# Reshaping a nanobody against a mayfly cystatin domain

The target is a cystatin domain-containing protein from the mayfly Cloeon dipterum, possibly just one domain of it. The site centers on a helix and the loop that follows.

Target sequence: MSRVVCGGAAPARDASDEVQNVCDQVKPRVEQILGASLTQYRALKYRPQTVAGINYFVKVDTGNGNFLHLRIYKNLKGEVELSGLQEGKTELEEIEYFERHLNFD

Starting nanobody: QVQLQESGGGLVQAGGSLRLSCAVSGIPFSPFAHYWYRQAPGKQRELVAIIRRGGKTNYADSAKGRFTISRDNTKNTVYLQMDNLKPEDTAVYYCNAFSTRKYYWGQGTQVTVSS

Predicted structure:
Amino acid sequence: MSRVVCGGAAPARDASDEVQNVCDQVKPRVEQILGASLTQYRALKYRPQTVAGINYFVKVDTGNGNFLHLRIYKNLKGEVELSGLQEGKTELEEIEYFERHLNFD
Amino acid sequence: QVQLQESGGGLVQAGGSLRLSCAVSGIPFSPFAHYWYRQAPGKQRELVAIIRRGGKTNYADSAKGRFTISRDNTKNTVYLQMDNLKPEDTAVYYCNAFSTRKYYWGQGTQVTVSS
């Protein structure tokens, strides 16, 4: 018997304008971590997870065949912060739960 | 009170130069990276340049070879030297810092490059 460790995130669904807005709020931080300006930055798919607030796990198309997976926390006050970033994702990789990153040097 | 105060913007002819300054107070300056962004009318804000705590820099492709970011840790000030300016560099330029999980933005300074 195998247990899913990902914390019960809902099934992946198409990103909405609301999800794009959440991604846009953390875009400066994503760019700062990557050290690059992102001229294309389009949310494609996401999985929400209800916590005290919402975790968003989002697949973002940054152009030229490059994809990111973002973990974004929105608290009950509506404040948004980037809590995880995975680079080097492919078009075919599905968005899934991943652990928060503790260090964004 | 955290304050990021940009200065040095203005009107300049194409091919000219400007030097922007950003004075930072209310957060520690030296341990953190500092950033310049810009936003042209009708466009999204875009990253222009980064200077890291050790002095290492990164630039947007549009800025490489023409813009130079620098810092003076004794004055808590970050600079953007902009040379060979082009009309497409016309924008409001913002300095930015990220400290203790918060973004801090200056009010912006207008740069207008005439042809």

Structures and outcomes here are computed, not measured, so any effect on binding may be mistaken. Numbering runs sequentially along each chain, without an antibody scheme.

At the start, the nanobody surrounds the target's Q32: Y35 rests against it, while Y37 and N96 hydrogen bond to it. Binder F98 and Y103 lie against target R29, and Y37 and W105 against target P28. Binder L47 and I50 reach the loop, and R101 pairs with target E81. Each candidate is made from, and compared with, the best so far: the working design.

## A to G at position 33, K to R at position 102

Neither A33 in the binder's CDR1 nor K102 in CDR3 steadily touches the target. The candidate comes out ahead in the prediction and becomes the working design.

The new residues make no steady contact either, but binder R52 gains a hydrogen bond to the target's Q32 backbone, while L47 leaves target A36. The benefit may be an indirect shift in how the loops sit.

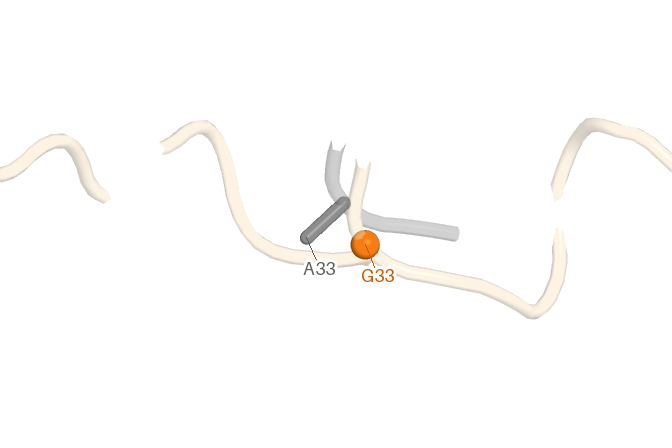
A to G at position 33, with no target residue near enough to draw; close-ups show old side chains in gray, new in orange and target residues in blue. In every panel, a dashed line is a polar contact in that particular model; the text follows the consensus of the predictions, so the two can differ.

## R to E at position 52, N to E at position 96

Binder R52 in CDR2 bonds to the backbone of target Q32, and N96 in CDR3 also bonds to Q32. Predicted affinity falls sharply, and no reliable binding arrangement emerges. Glutamate cannot donate hydrogen bonds as these residues can, and it adds negative charge near target E31; either could matter.

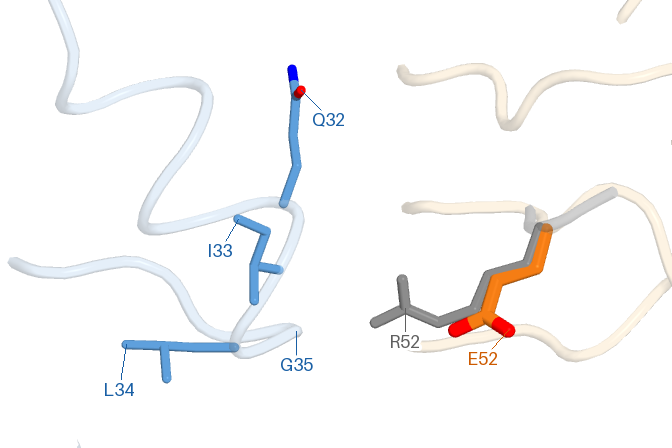
R to E at position 52, laid onto the earlier pose beside target Q32, I33, L34 and G35.

## Y to R at position 35, I to L at position 50

Binder Y35 in CDR1 leans on target Q32, and I50 in CDR2 touches Q32 and G35. The result is a large predicted loss, with the nanobody's placement uncertain. Trading a flat ring for a flexible, charged chain may spoil the fit around Q32, though leucine could share the blame.

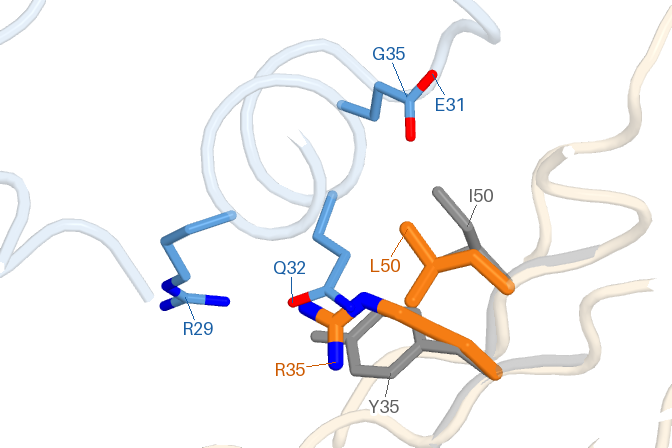
Y to R at position 35 and I to L at position 50, overlaid on the earlier pose near target R29, E31, Q32 and G35.

## R to K at position 53, G to S at position 54, N to H at position 58

Of these CDR2 residues, only N58 has a steady contact, with target G35. Predicted binding is improved, and all three replacements carry forward.

Binder H58 still covers G35, K53 grazes target D105, and S54 makes no lasting contact. A flat ring may suit the backbone that glycine leaves exposed, but its contribution is not isolated.

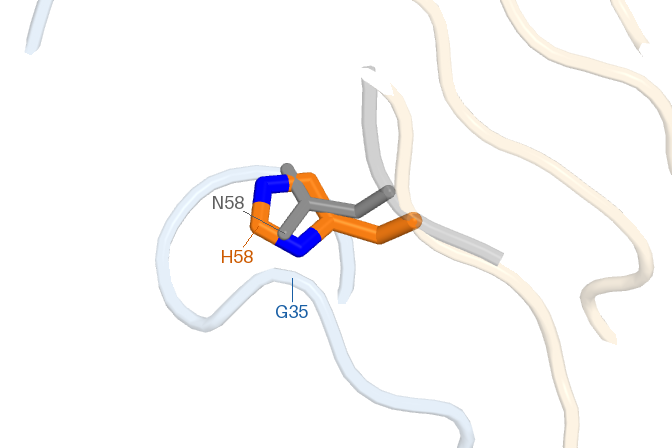
N to H at position 58, beside target G35.

## Y to N at position 35, H to L at position 58, F to N at position 98

The binder's Y35, H58 and F98 rest on target Q32, G35 and R29, respectively. This candidate comes out far behind in the prediction, without a convincing docked position. Losing three rings at once probably removes too much fitted surface.

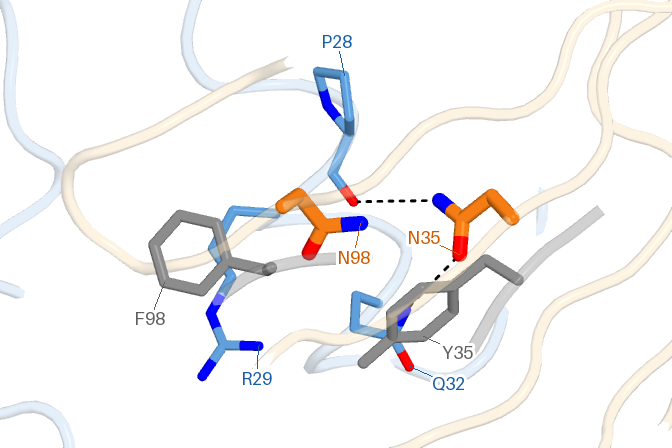
F to N at position 98 and Y to N at position 35, with target P28, R29 and Q32.

## Y to F at position 35, Y to D at position 103

Binder Y35 touches target Q32. In CDR3, Y103 lies against target P28 and R29 and hydrogen bonds to the backbones of Q25 and R29. The pair is predicted to diminish binding greatly, leaving the complex poorly defined. Phenylalanine drops only a hydroxyl, so short, charged aspartate is the more drastic change, but either could be responsible.

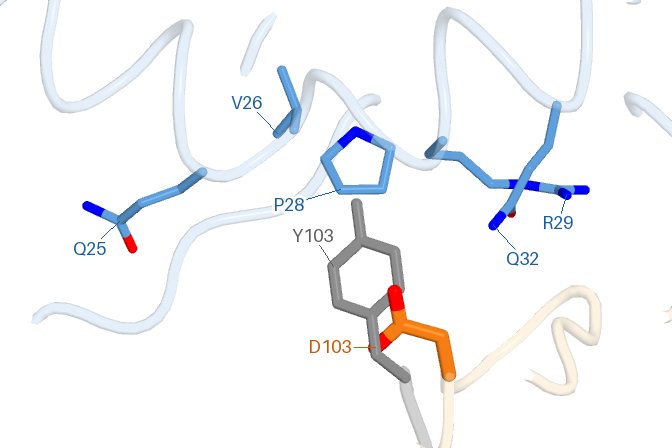
Y to D at position 103, superimposed on the earlier pose by target Q25, V26, P28, R29 and Q32.

## R to P at position 52, K to F at position 53, Y to M at position 103

Binder R52 bonds to the backbones of target Q32 and I33, K53 brushes target D105, and Y103 lies along the helix. Predicted affinity drops steeply, and no dependable pose remains. Neither proline nor methionine can supply the old side chains' hydrogen bonds, and proline may also distort CDR2.

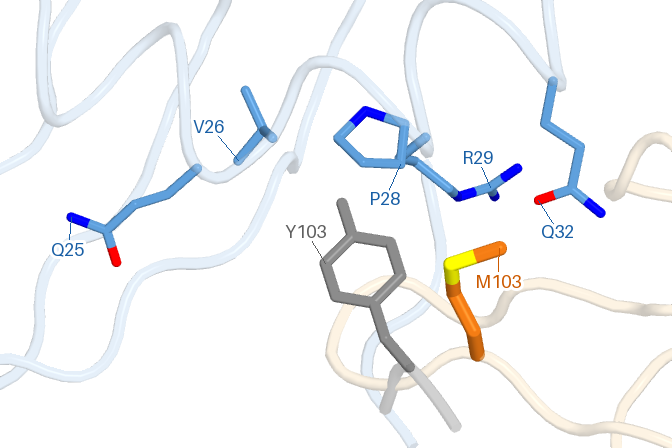
Y to M at position 103, near target Q25, V26, P28, R29 and Q32.

## F to Y at position 98, Y to N at position 103

Both binder rings touch target R29, with Y103 also contacting Q25 and P28. Predicted binding is reduced.

Binder Y98 stays against R29, N103 swaps the old contacts for a hydrogen bond to target Q32, and R101 now also presses against target E81. The new bond may not repay the lost ring, or the added hydroxyl at 98 may fit poorly.

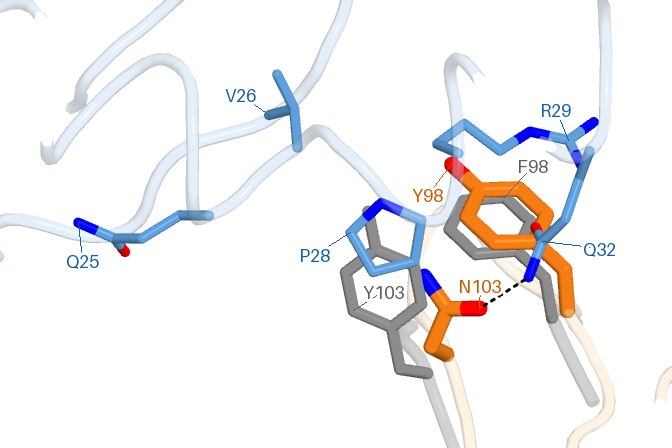
Y to N at position 103 and F to Y at position 98, with target Q25, V26, P28, R29 and Q32.

## I to F at position 50, R to Y at position 101, Y to R at position 103

Binder I50 touches target Q32 and G35, R101 forms the salt bridge to target E81, and Y103 covers target P28 and R29. A large predicted loss follows, with no trustworthy placement. Crowding at 50, removing the charge pair and putting a positive charge beside R29 are all plausible causes.

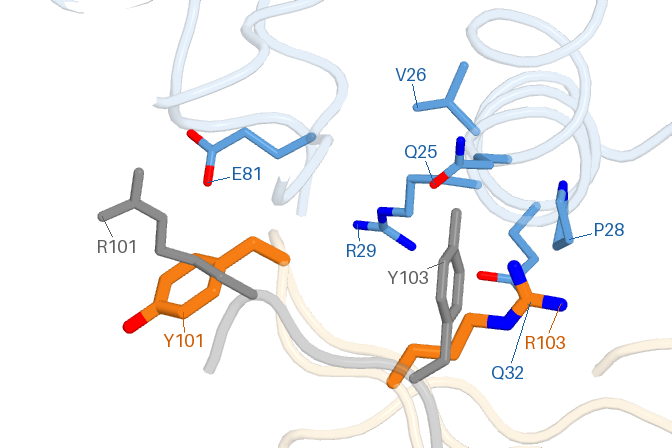
R to Y at position 101 and Y to R at position 103, laid onto the earlier pose near target Q25, P28, R29, Q32 and E81.

## H to M at position 34, Y to Q at position 103

Binder H34 in CDR1 has no steady target contact, while Y103 bonds to and rests on the helix. The candidate lands far behind in the prediction, and its binding arrangement is uncertain. With no reliable contacts to inspect, the cost cannot be assigned to either replacement.

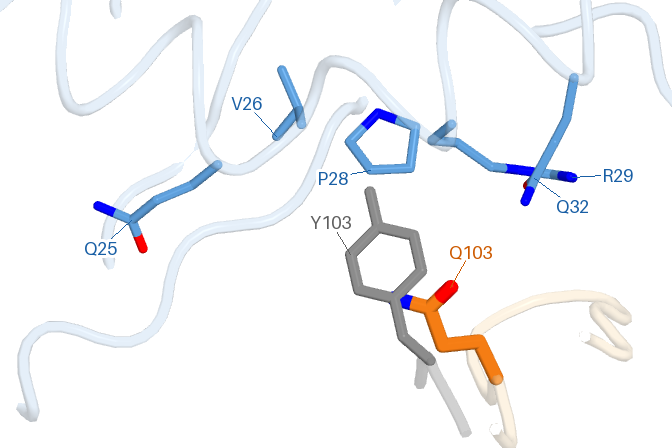
Y to Q at position 103, alongside target Q25, V26, P28, R29 and Q32.

## I to L at position 50, R to V at position 101

Binder I50 meets target Q32 and G35, and R101 pairs with target E81. Predicted affinity falls a long way.

Binder L50 keeps only G35, and V101 has no steady partner, although L47 gains a backbone hydrogen bond to target S37. The missing salt bridge is a likely cost, but both candidates carrying L50 fare badly, so its shape is suspect too.

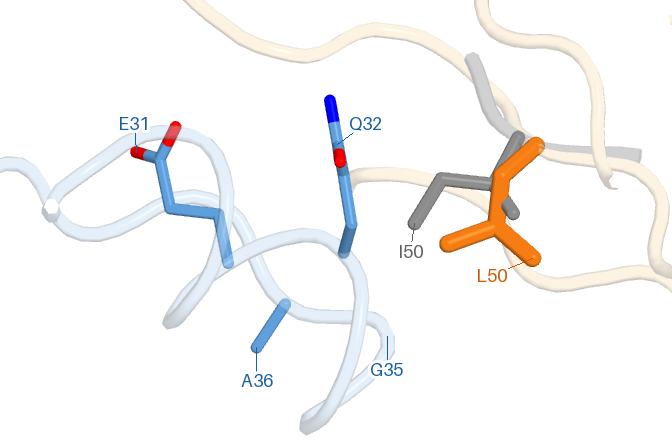
I to L at position 50, near target E31, Q32, G35 and A36.

## S to Y at position 99, Y to Q at position 103

In CDR3, S99 has no steady target contact, and Y103 touches target Q25, P28 and R29. This pairing yields a predicted gain and becomes the working design.

Binder Q103 gives up those contacts and hydrogen bonds to target Q32, while Y99 makes no steady contact. The same glutamine fared badly alongside M34, so context matters. Perhaps Y99 shapes CDR3 so that the two glutamines meet well.

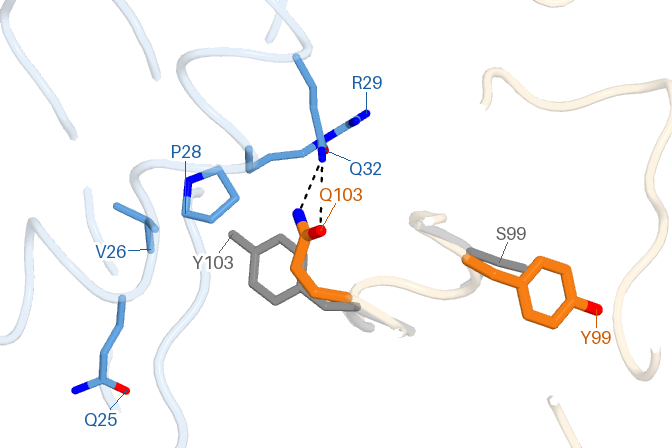
Y to Q at position 103 and S to Y at position 99, with target Q25, V26, P28, R29 and Q32.

## P to E at position 31, F to I at position 32, H to M at position 34

None of these CDR1 residues steadily touches the target. Predicted binding is essentially unchanged, and the working design stays. The new side chains make no steady contact either, which may explain why they are tolerated. M34 is evidently not harmful in every setting.

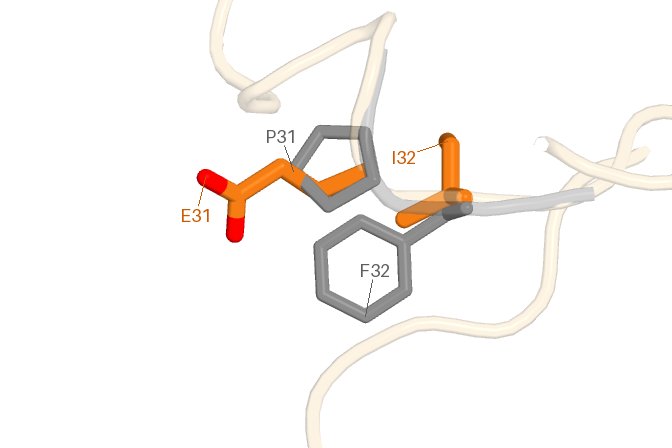
P to E at position 31 and F to I at position 32, with no target residue close enough to show.

## P to E at position 31, F to I at position 32

The same two noncontacting binder residues change, this time with H34 retained. The prediction is again about level, so neither replacement is kept. Binder E31 and I32 find no steady partner, and comparison with the previous candidate suggests that M34 makes little difference here.

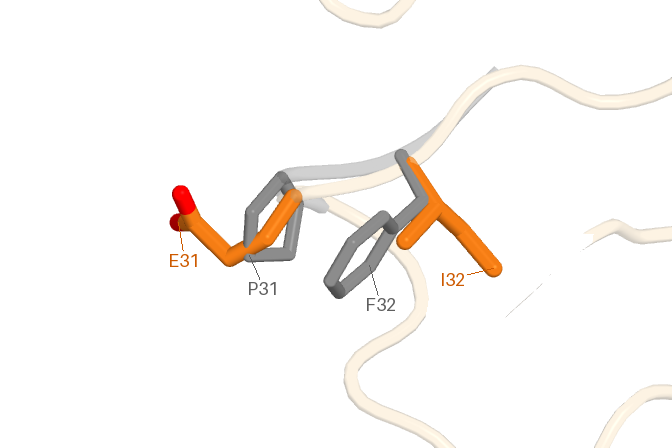
P to E at position 31 and F to I at position 32, without any target residue in drawing range.

## Y to L at position 35, Q to L at position 103

Both binder residues engage target Q32, Y35 by packing and Q103 by a hydrogen bond. Predicted binding is greatly reduced, and the nanobody has no well-defined position. Leucine offers neither a flat face nor a polar tip, probably leaving the target's amide poorly accommodated.

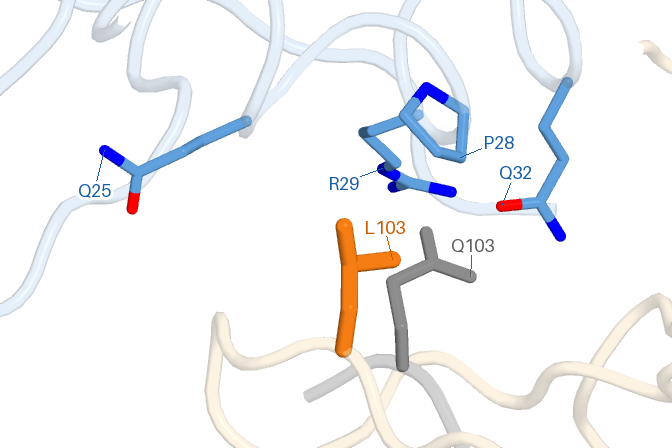
Q to L at position 103, near target Q25, P28, R29 and Q32.

## I to S at position 50, F to A at position 98

Binder I50 sits on target G35, and F98 on target R29. The replacements bring a large predicted loss.

Binder S50 loses its contact, while A98 still touches R29. Binder T100 gains a backbone hydrogen bond to R29, but Y37 loses its bond to target E31, L47 leaves target S37, and R101 approaches the like-charged target R100. Smaller side chains probably let the interface slip.

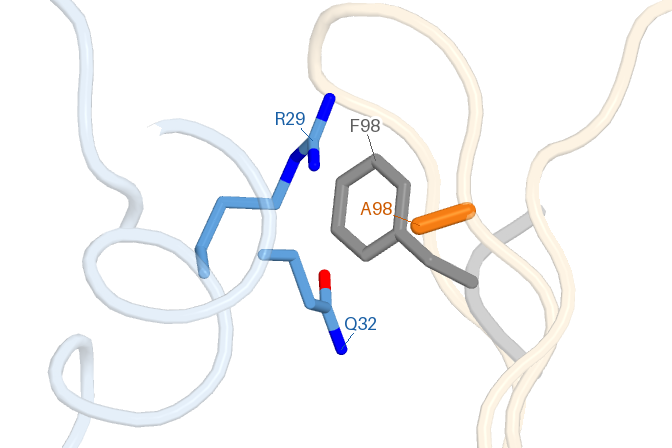
F to A at position 98, beside target R29 and Q32.

## P to T at position 28, P to E at position 31

Neither of these prolines in the binder's CDR1 has a steady target contact. Predicted affinity falls substantially.

The new residues have none either, and binder R101 adds packing against target E81, so contacts do not explain the drop. Since E31 was tolerated alongside I32, suspicion falls on losing the binder's P28, or both prolines together, which could loosen the loop.

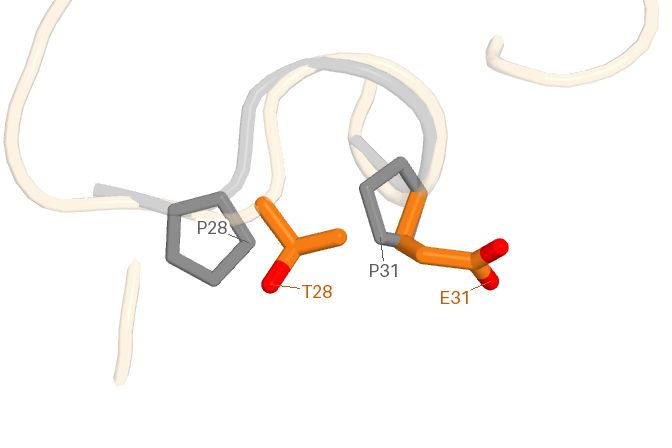
P to E at position 31 and P to T at position 28, with no target residue near enough to draw.

## Y to W at position 35, K to Q at position 53, F to Y at position 98

Binder Y35 lies against target Q32, K53 skims target D105, and F98 rests on target R29. The combination is predicted to diminish binding severely, with no credible pose. Both rings remain aromatic but grow, suggesting limited room against the helix, though the lost charge at 53 could contribute.

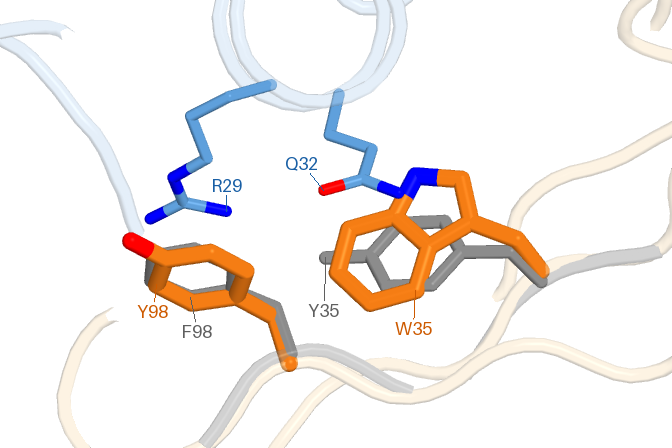
Y to W at position 35 and F to Y at position 98, overlaid on the earlier pose beside target R29 and Q32.

## P to T at position 28, H to M at position 34

Binder P28 and H34 both lack steady target contacts. This candidate comes out behind in the prediction.

Neither new residue gains a contact, and binder R101 moves near target R100, a possible repulsion. With M34 tolerated earlier on this working design, the result again hints that the binder's P28 supports the loop's shape.

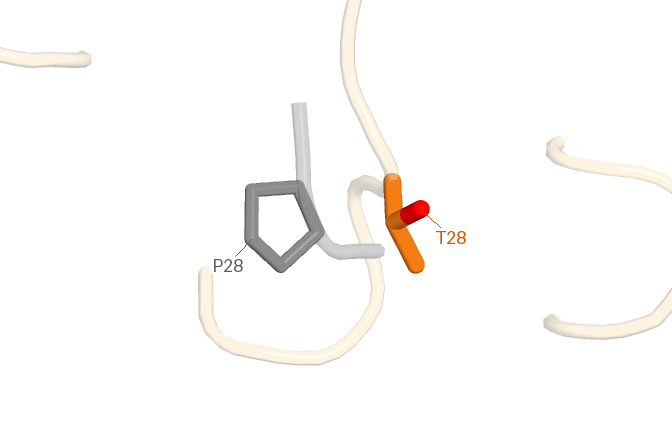
P to T at position 28, with no target residue close enough to show.

## What the predictions favor against this target

The best design carries G33, K53, S54, H58, Y99, R102 and Q103. It comes out far ahead of the start in the prediction, with a confidently modelled interface.

Final nanobody: QVQLQESGGGLVQAGGSLRLSCAVSGIPFSPFGHYWYRQAPGKQRELVAIIRKSGKTHYADSAKGRFTISRDNTKNTVYLQMDNLKPEDTAVYYCNAFYTRRQYWGQGTQVTVSS

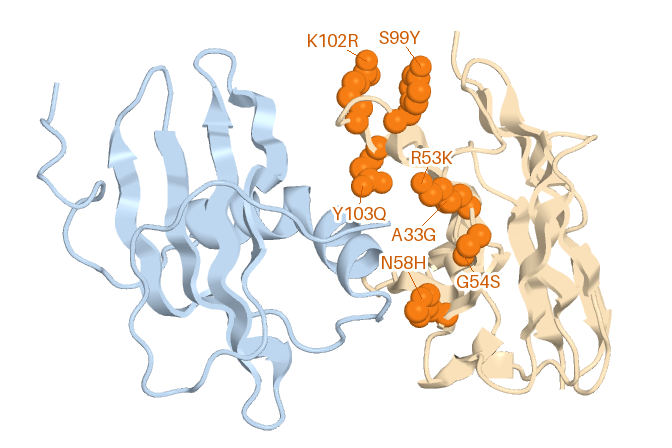
The final complex, with the target pale blue, the binder pale orange and side chains that differ from the start as orange spheres.

The predictions favor surrounding target Q32 with hydrogen-bonding partners: binder Y37, N96 and Q103, with R52 bonding to its backbone and forming a salt bridge to target D105. Tyrosine at binder position 35 completes that enclosure. Every candidate replacing it suffers a large predicted loss, though always with other changes.

Around this polar center, the models favor fitted rings and hydrophobic side chains: binder F98 on target R29, Y37 and W105 on target P28, I50 and H58 over target G35, and L47 against target E31 and S37. Glutamine at 103 is favored only in the company of Y99.

The predictions discourage acidic or purely hydrophobic substitutes for the partners of Q32, and resizing binder positions 35, 50 and 98. They also suggest keeping the binder's P28 despite its lack of contact, and R101, although its salt bridge to target E81 is not a steady feature of the final model. Because the replacements came in groups, these preferences are firmer for the combinations than for any single residue.